Editing a nanobody against Vibrio glucosamine-6-phosphate deaminase

The target is glucosamine-6-phosphate deaminase from Vibrio.

Target sequence: MTDTTNLSNEQLSLLGKALLSVQRLENSLYQSIRALCKQNSSSDTQAIENLTSEQFLKGTITELKPVIQQLYDVFGETLALSSAELNEFLYKRNLVSLSFWQVTTTSVKGNEKLANPTQFLQELIDQCDLWLTKVDHK

Starting nanobody, numbered sequentially along the chain: EVQLVESGGGLVQPGGSLTLSCAASGFSLSDSILAWYRQAPGKKRELVAGITKRGLTDYMDSVKGRFTISRDNAKNSVYLQMNSLRAEDTAVYYCAATNTDIGYRTYWGQGTLVTVSS

A model of the two together, with the target as the first chain:
């Protein structure tokens, strides 16, 4: 173990599991919203329907704020996750996918830090699993 | 052979209580997310409650405060305590177990009928 790794082998394994849990939820959200667009085809849904899975909900939280608002303006409570749940997911997704070394290394100042990366990853996996159950609901 | 078997359904008056049980055989529930779904005639199946491997729970809004999901890994079982039952809770209730480590496969029980009527 070296001081430069920031994470144990167990934590790296949890990071891998968390990234996969995030990707499964992203795909299920994409598929569910495409299905809603087909049921409710209109000019309001056209931009959303044209997104690929690789484009869907990508970006910073600031960039995504109007996209999230549009989803809830169009679909409202027919969406499986609330606006609060979706915002929470996207925030945590960005920490894991875009910023994880920054929030876990002690050498980066001024940024949010995770006090317990193991607990954060375990809880994120659990939360994504529950959210996925809601999105896959029939 | 992998099986989930529900029990505990029946006829109950509004305001009454029931406990549903689901026992697994042929696999361990400890590796699974567990959930209860319900389906009323002519309606879509809907998620009632879920519980993760680590015990995090979530509920549909209409049952929050009335229903409690729990798991007992030693007995390889999942439970749904249903209190303050209402007519709209009438449905066939299914337990489901989803293993998220391999293949993301969901196993379903055969269902148990809950009827809430005065």
């Amino acid at each position: 173990m070296t001081d430069t790794t920031n994470l144990s082998n167990e934590q790296l394994s949890l990071l891998g599991k968390a990234l996969l849990s995030v990707q499964r939820l992203e795909n299920s959200l994409y598929q569910s919203i495409r299905a809603l667009c087909k049921q409710n085809s209109s000019s309001d849904t056209q931009a959303i329907e044209n997104l690929t899975s690789e484009q869907f909900l990508k970006g910073t939280i600031t960039e995504l704020k109007p996209v999230i608002q549009q989803l809830y303006d169009v679909f409202g409570e027919t969406l499986a996750l609330s606006s609060a749940e979706l915002n929470e997911f996207l925030y945590k997704r960005n920490l894991v996918s875009l910023s994880f070394w920054q929030v876990t290394t002690t050498s980066v100042k001024g940024n949010e830090k995770l006090a317990n990366p193991t607990q954060f990853l375990q809880e994120l996996i659990d939360q994504c699993d529950l959210w996925l159950t809601k999105v896959d609901h029939k | 052979e992998v099986q989930l078997v529900e029990s505990g359904g029946g006829l109950v008056q509004p305001g009454g209580s029931l406990t549903l049980s689901c026992a697994a055989s042929g696999f361990s529930l400890s590796d699974s997310i567990l959930a209860w779904y319900r389906q009323a005639p002519g309606k879509k199946r809907e998620l009632v409650a879920g519980i993760t491997k680590r015990g995090l729970t979530d509920y549909m809004d209409s049952v929050k405060g009335r229903f409690t999901i729990s798991r007992d890994n030693a007995k390889n079982s999942v439970y749904l305590q249903m209190n303050s039952l209402r007519a709209e809770d009438t449905a066939v209730y299914y337990c489901a177990a989803t293993n998220t480590d391999i293949g993301y496969r969901t196993y379903w029980g055969q269902g148990t009928l809950v009827t809430v009527s005065s």

All structures and binding effects described here are computed predictions, not laboratory measurements.

Variant 1. Versus the starting design, our first reference, the nanobody with R54K and L56I in CDR2 is predicted to be the weaker binder. In the reference, binder R54 forms a salt bridge with target D126 and a hydrogen bond with target Q122, while binder L56 lies against target D126, Q127 and L130. Both edits are chemically conservative, yet the variant cannot be placed reliably on the target, so its contacts offer no explanation. Neither edit is kept.

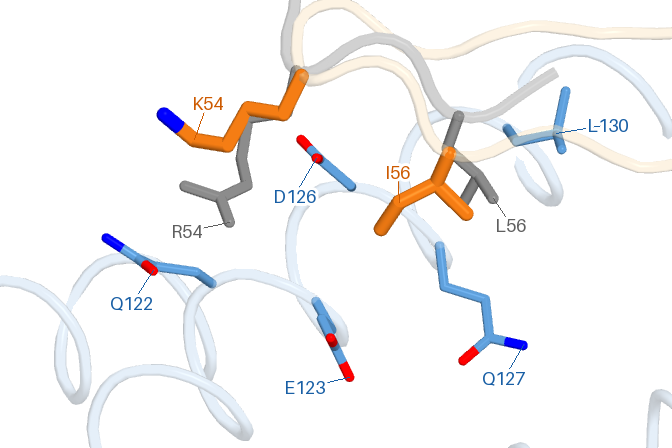
Binder edits L56I and R54K near target Q122, D126, Q127 and L130, with old side chains in gray, new ones in orange and target residues in blue. Dashes in these pictures mark polar contacts in a single prediction; some don't hold up in repeat predictions, and the text doesn't count them.

Variant 2. Relative to the reference, L56M and T98I greatly strengthen the predicted association. Binder M56 still rests on target D126 and L130, and in CDR3, I98 meets target T133, where threonine had no lasting contact. Binder T52 also gains a hydrogen bond to target D126. A flexible methionine and an added hydrophobic contact may both improve the fit to this target helix, but their contributions cannot be separated. This variant becomes the reference.

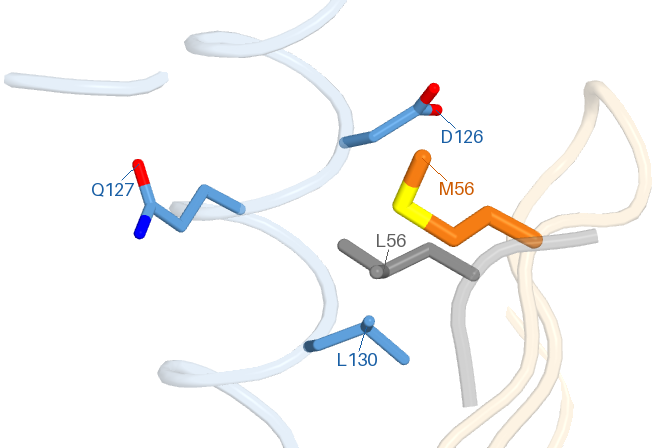
Binder edit L56M beside target D126, Q127 and L130.

Variant 3. Following L29I, I33L, G103N and R105E, the modelled complex is more stable. Of the edited residues, only position 33 in CDR1 steadily touches the target: isoleucine met target D129, whereas leucine also reaches L130 and T133. The nanobody shifts, bringing its M56 against target E123 and Q127 and breaking a hydrogen bond from its Y37 to the backbone of target T133. Leucine's different branching may suit the helix, though the other edits could act indirectly. All four are carried forward.

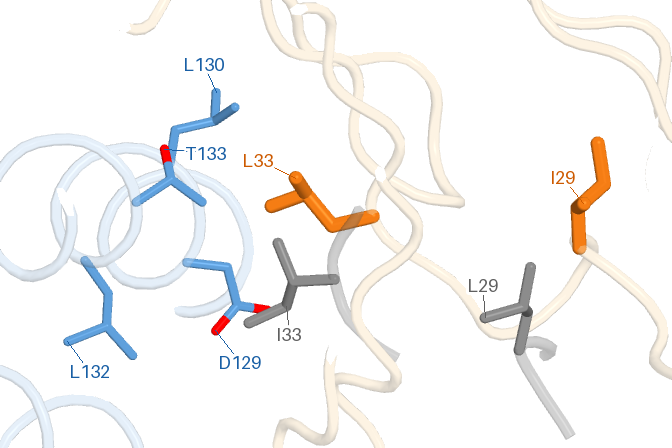
Binder edits I33L and L29I, with target D129, L130 and T133.

Variant 4. For I102S with Y104R, the prediction is improved binding relative to the reference. Binder position 102 only grazes target R24 before and after. Binder Y104 lay against target R24, D129 and L132 and hydrogen-bonded to D129. Arginine keeps the R24 and L132 contacts, forms a salt bridge with target D129, and hydrogen-bonds to that residue's backbone and to target T133. Its long stem and charged tip plausibly explain the gain, even though binder L33 loses touch with target T133. Both edits enter the reference.

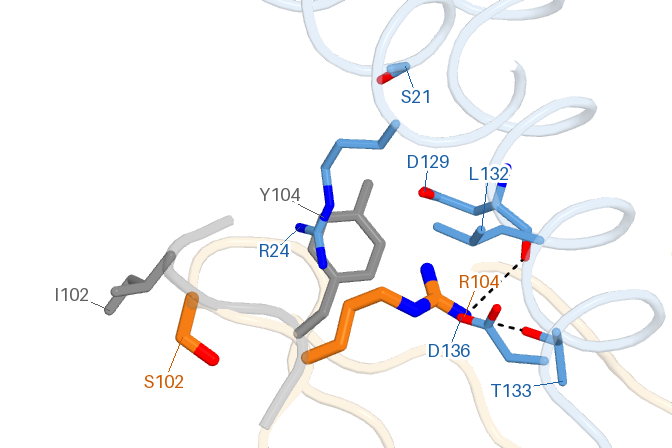
Binder edits Y104R and I102S, with target R24, D129, L132 and T133.

Variant 5. As a result of L33Q, R54S, T100K and R104D, predicted affinity falls sharply. Removing the binder's two arginines breaks the salt bridges to target D126 and D129. Binder D104 pairs with target R24 instead, but sits near the like charge of target D136. New hydrogen bonds, from binder Q33 and K100 to target T133 and from binder S54 to target D126, apparently do not compensate. The reference stands.

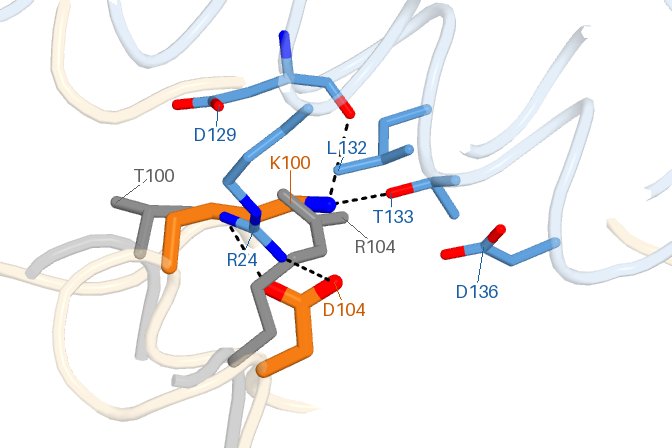
Binder edits R104D and T100K, with target R24, D129, T133 and D136.

Variant 6. Versus the reference, the variant with M56K and N103Y is expected to bind more weakly. Binder K56 gains a hydrogen bond to target Q127 but loses methionine's contact with target E123, and it brings a charged side chain beside the target's hydrophobic L130. Binder N103 hydrogen-bonds to target R24 in the current reference, whereas tyrosine finds no stable partner. Either edit could be responsible, and both are dropped.

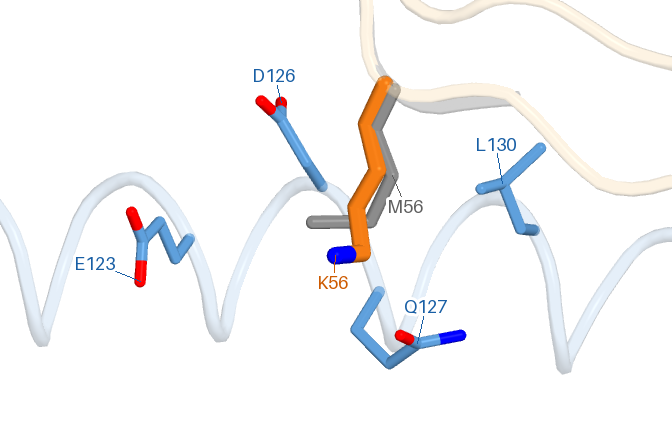
Binder edit M56K among target E123, D126, Q127 and L130.

Variant 7. Relative to the reference, R54T and D58Y weaken the computed association. Binder T54 hydrogen-bonds to target D126 but cannot form a salt bridge. Binder Y58 leans on target L130 and K134, giving up aspartate's salt bridge to K134. It also removes a negative charge from near target E85, but that relief seems too small to offset the lost charge pairs. Neither edit is kept.

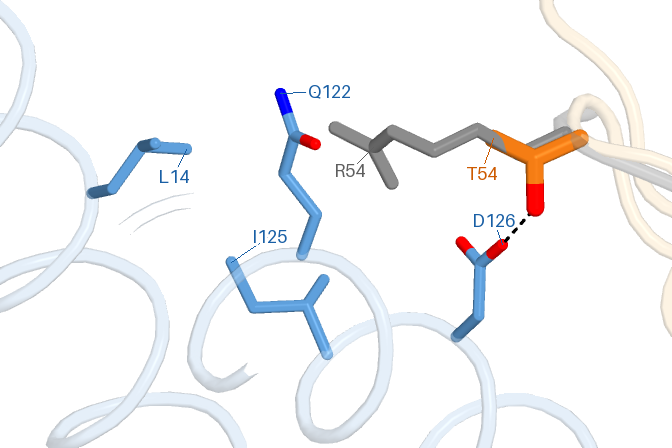
Binder edit R54T near target Q122, I125 and D126.

Variant 8. Following T52R and S102I, the complex is predicted to be much less stable. Binder T52 sits against target D126 and L130 and hydrogen-bonds to D126, while binder S102 only brushes target R24. Arginine may be too large for threonine's place, but no dependable arrangement of the complex emerges to check that idea. The reference is unchanged.

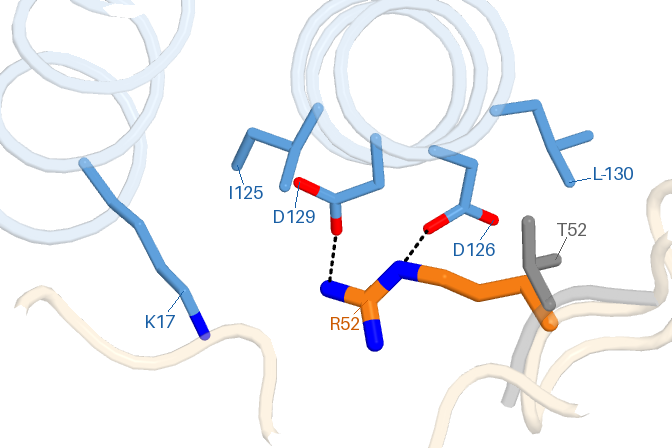
Binder edit T52R with target D126, D129 and L130.

Variant 9. For R54Y with T100K, the prediction is greatly weakened binding. Binder Y54 still covers target Q122 and D126 and makes a backbone hydrogen bond to D126, but the salt bridge is gone. Binder K100 touches target D129, as threonine did, without forming a salt bridge. The binder's framework also loses contacts, from Y37 and R45 to target H137 and from L47 to target T133, suggesting a disturbance beyond the edited sites. Both edits are discarded.

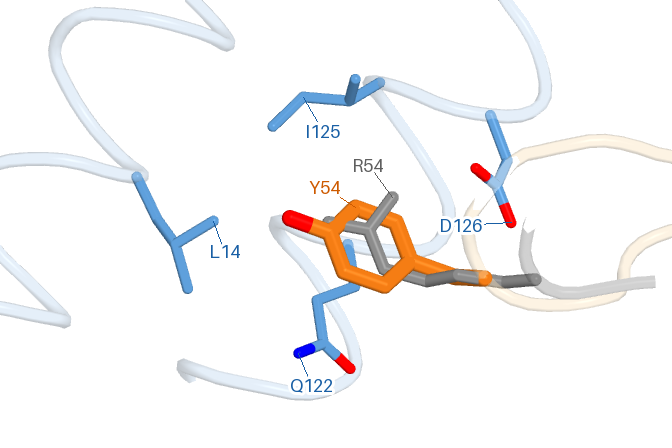
Binder edit R54Y beside target Q122, I125 and D126.

Variant 10. As a result of M56V, D58E, T100I and D101N, computed affinity decreases greatly. The shorter binder V56 no longer reaches target E123 or Q127, and binder T52 loses its hydrogen bond to target D126. The other edited sites change little: E58 retains the salt bridge to target K134, I100 still meets target D129, and position 101 has no steady contact. A poorer CDR2 fit is a reasonable inference, though no edit is isolated. The reference stays.

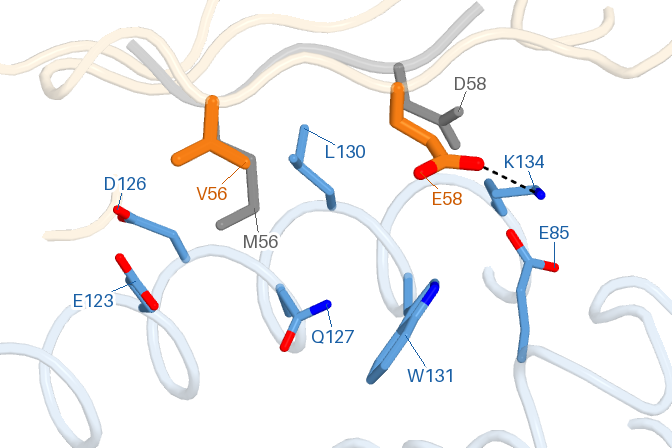
Binder edits D58E and M56V, with target E85, E123, Q127, L130 and K134.

Variant 11. Versus the reference, the variant with G50Q, T57I, D58F and R104S is predicted to be a much weaker binder. Binder Q50 gains contact with target L130, but F58 now only skims that residue and I57 has no steady partner. The salt bridges to target K134 and D129 disappear, along with framework contacts to target T133 and H137. These losses seem to outweigh new hydrogen bonds from binder S104 and T100 to target R24, and from T100 to target D129. No edit is kept.

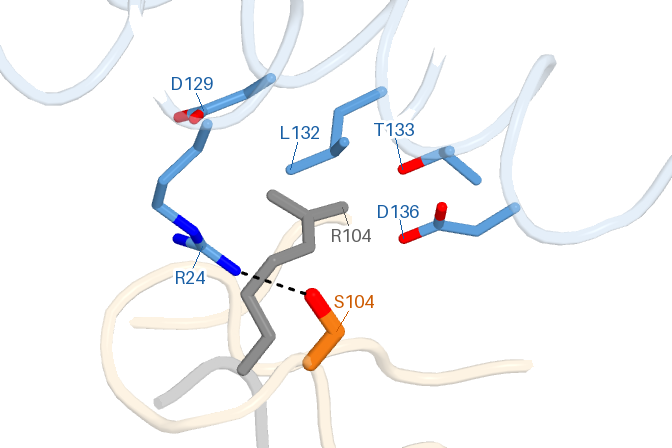
Binder edit R104S with target R24, D129, L132 and T133.

Variant 12. Relative to the reference, R54G and R104Y greatly weaken the modelled association. Lacking a side chain, binder G54 hardly reaches target D126. Binder Y104 lies against target R24 and L132 and hydrogen-bonds to target D129, but offers no positive charge. As in variant 5, both target aspartates lose their arginine partners, which probably contributes to the large loss. The reference is retained.

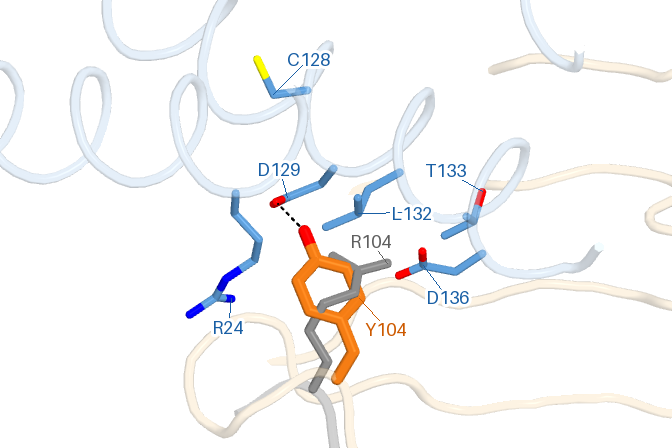
Binder edit R104Y among target R24, D129, L132 and T133.

Variant 13. Following N99D and N103G, the predicted complex is about as stable as the reference. Binder position 99 makes no lasting target contact in either form. Glycine at binder position 103 gives up the hydrogen bond to target R24, so that bond may be worth little, unless N99D offsets its loss. The edits are not carried forward.

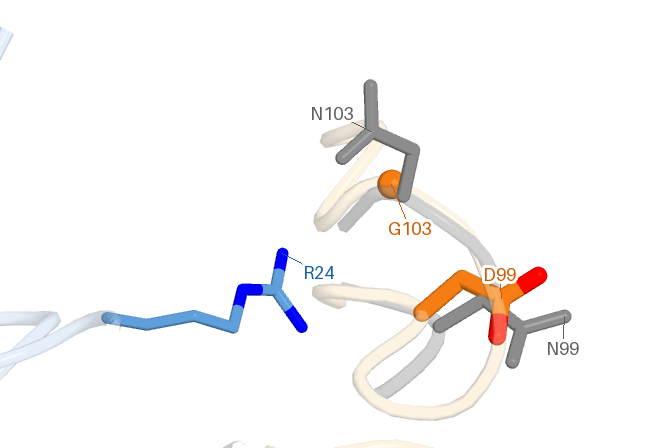
Binder edits N103G and N99D, with target R24.

Variant 14. For G50Y with R104K, the prediction is much weaker binding than the reference. Binder G50 lies just within reach of target L130, where a tyrosine ring might crowd the interface. Lysine preserves the charge at binder position 104 but lacks arginine's broad hydrogen-bonding tip. Both explanations are tentative, because the variant's placement on the target is uncertain. Neither edit is adopted.

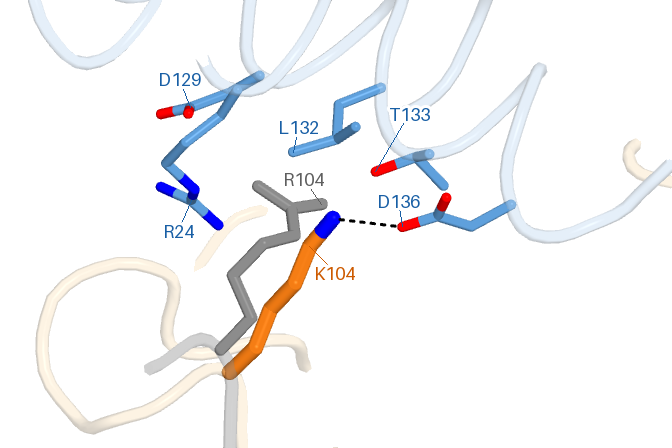
Binder edit R104K near target R24, D129, L132 and T133.

Variant 15. As a result of S102D and R104D, expected affinity decreases. Binder D102 makes no steady contact. Binder D104 again forms a salt bridge with target R24, but approaches the target's acidic D136 and loses arginine's contacts with target D129, L132 and T133. The backbone hydrogen bond from binder R45 to target H137 also goes. The new charge pair appears to be a poor trade, and the reference stands.

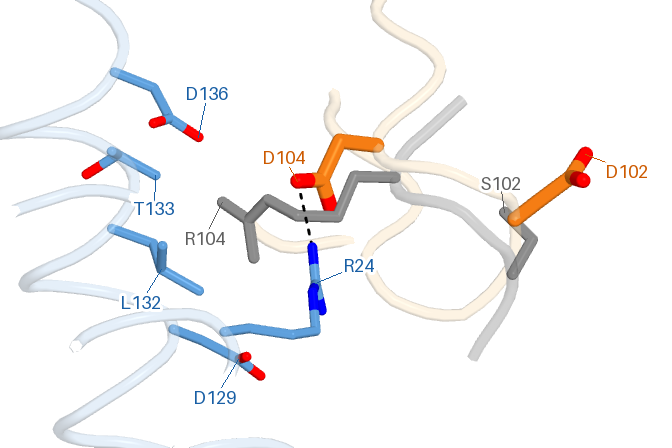
Binder edits R104D and S102D, with target R24, D129 and D136.

Variant 16. Versus the reference, the variant with R54E and T57Q is predicted to be the weaker binder. Binder position 57 only brushes target L130 with either side chain. Binder E54 still touches target D126, but loses the salt bridge and the contact with target Q122. The charge reversal is the likelier cause, although it is not tested alone. Both edits are dropped.

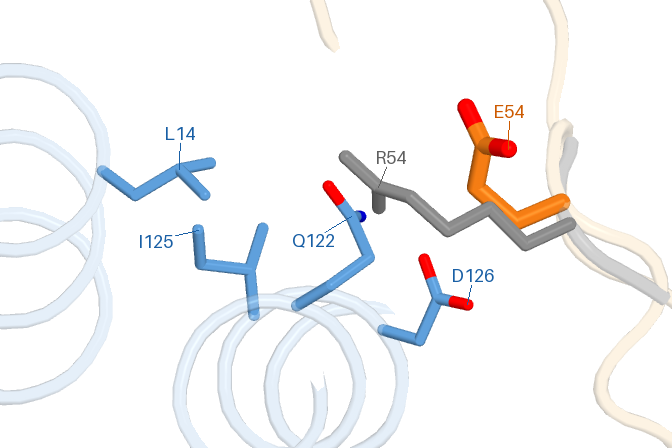
Binder edit R54E with target Q122, I125 and D126.

The best design overall is variant 4, which carries L29I, I33L, L56M, T98I, I102S, G103N, Y104R and R105E. It is predicted to bind far better than the starting nanobody, and its interface is modelled with confidence.

Final sequence: EVQLVESGGGLVQPGGSLTLSCAASGFSISDSLLAWYRQAPGKKRELVAGITKRGMTDYMDSVKGRFTISRDNAKNSVYLQMNSLRAEDTAVYYCAAINTDSNRETYWGQGTLVTVSS

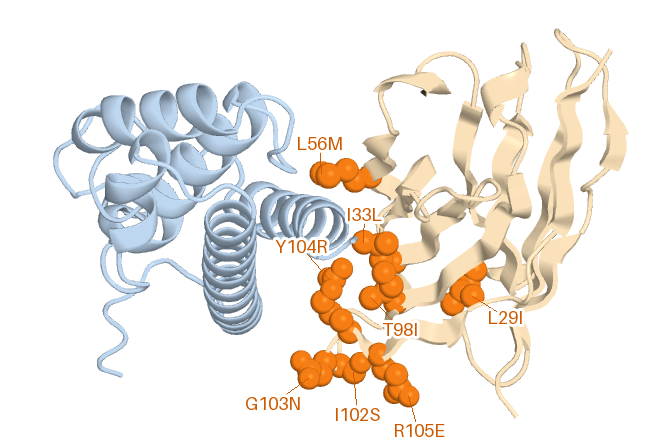
The whole final complex, with the target in pale blue, the binder in pale orange and side chains that differ from the start as orange spheres.

The predictions favor a binder that follows the target helix from Q122 to K134, pairing with its charges and covering its exposed leucines. Arginine is preferred at binder positions 54 and 104, facing target D126 and D129 respectively. Every variant that replaces either arginine fares worse, even with lysine, so shape and hydrogen bonding may matter alongside charge. Binder D58 supplies the opposite charge for target K134, despite the nearby target E85. Because edits always come in groups, these preferences are inferences.

Around target L130, the predictions favor leucine at binder position 33, a small hydrogen-bonding threonine at 52, and a long, uncharged methionine at 56. That methionine arrives together with binder I98 in the largest gain, so both are worth keeping, though I98 is not among the final steady contacts. Binder T100 rests against target D129, and framework residues Y37, R45 and L47 hold the region around target T133, K134 and H137.

The predictions disfavor acidic residues at binder positions 54 and 104, larger side chains at 50, 52 and 100, shorter branched ones at 56, and aromatic rings at 58. Above all, they favor keeping the existing salt bridges over trading them for new hydrogen bonds.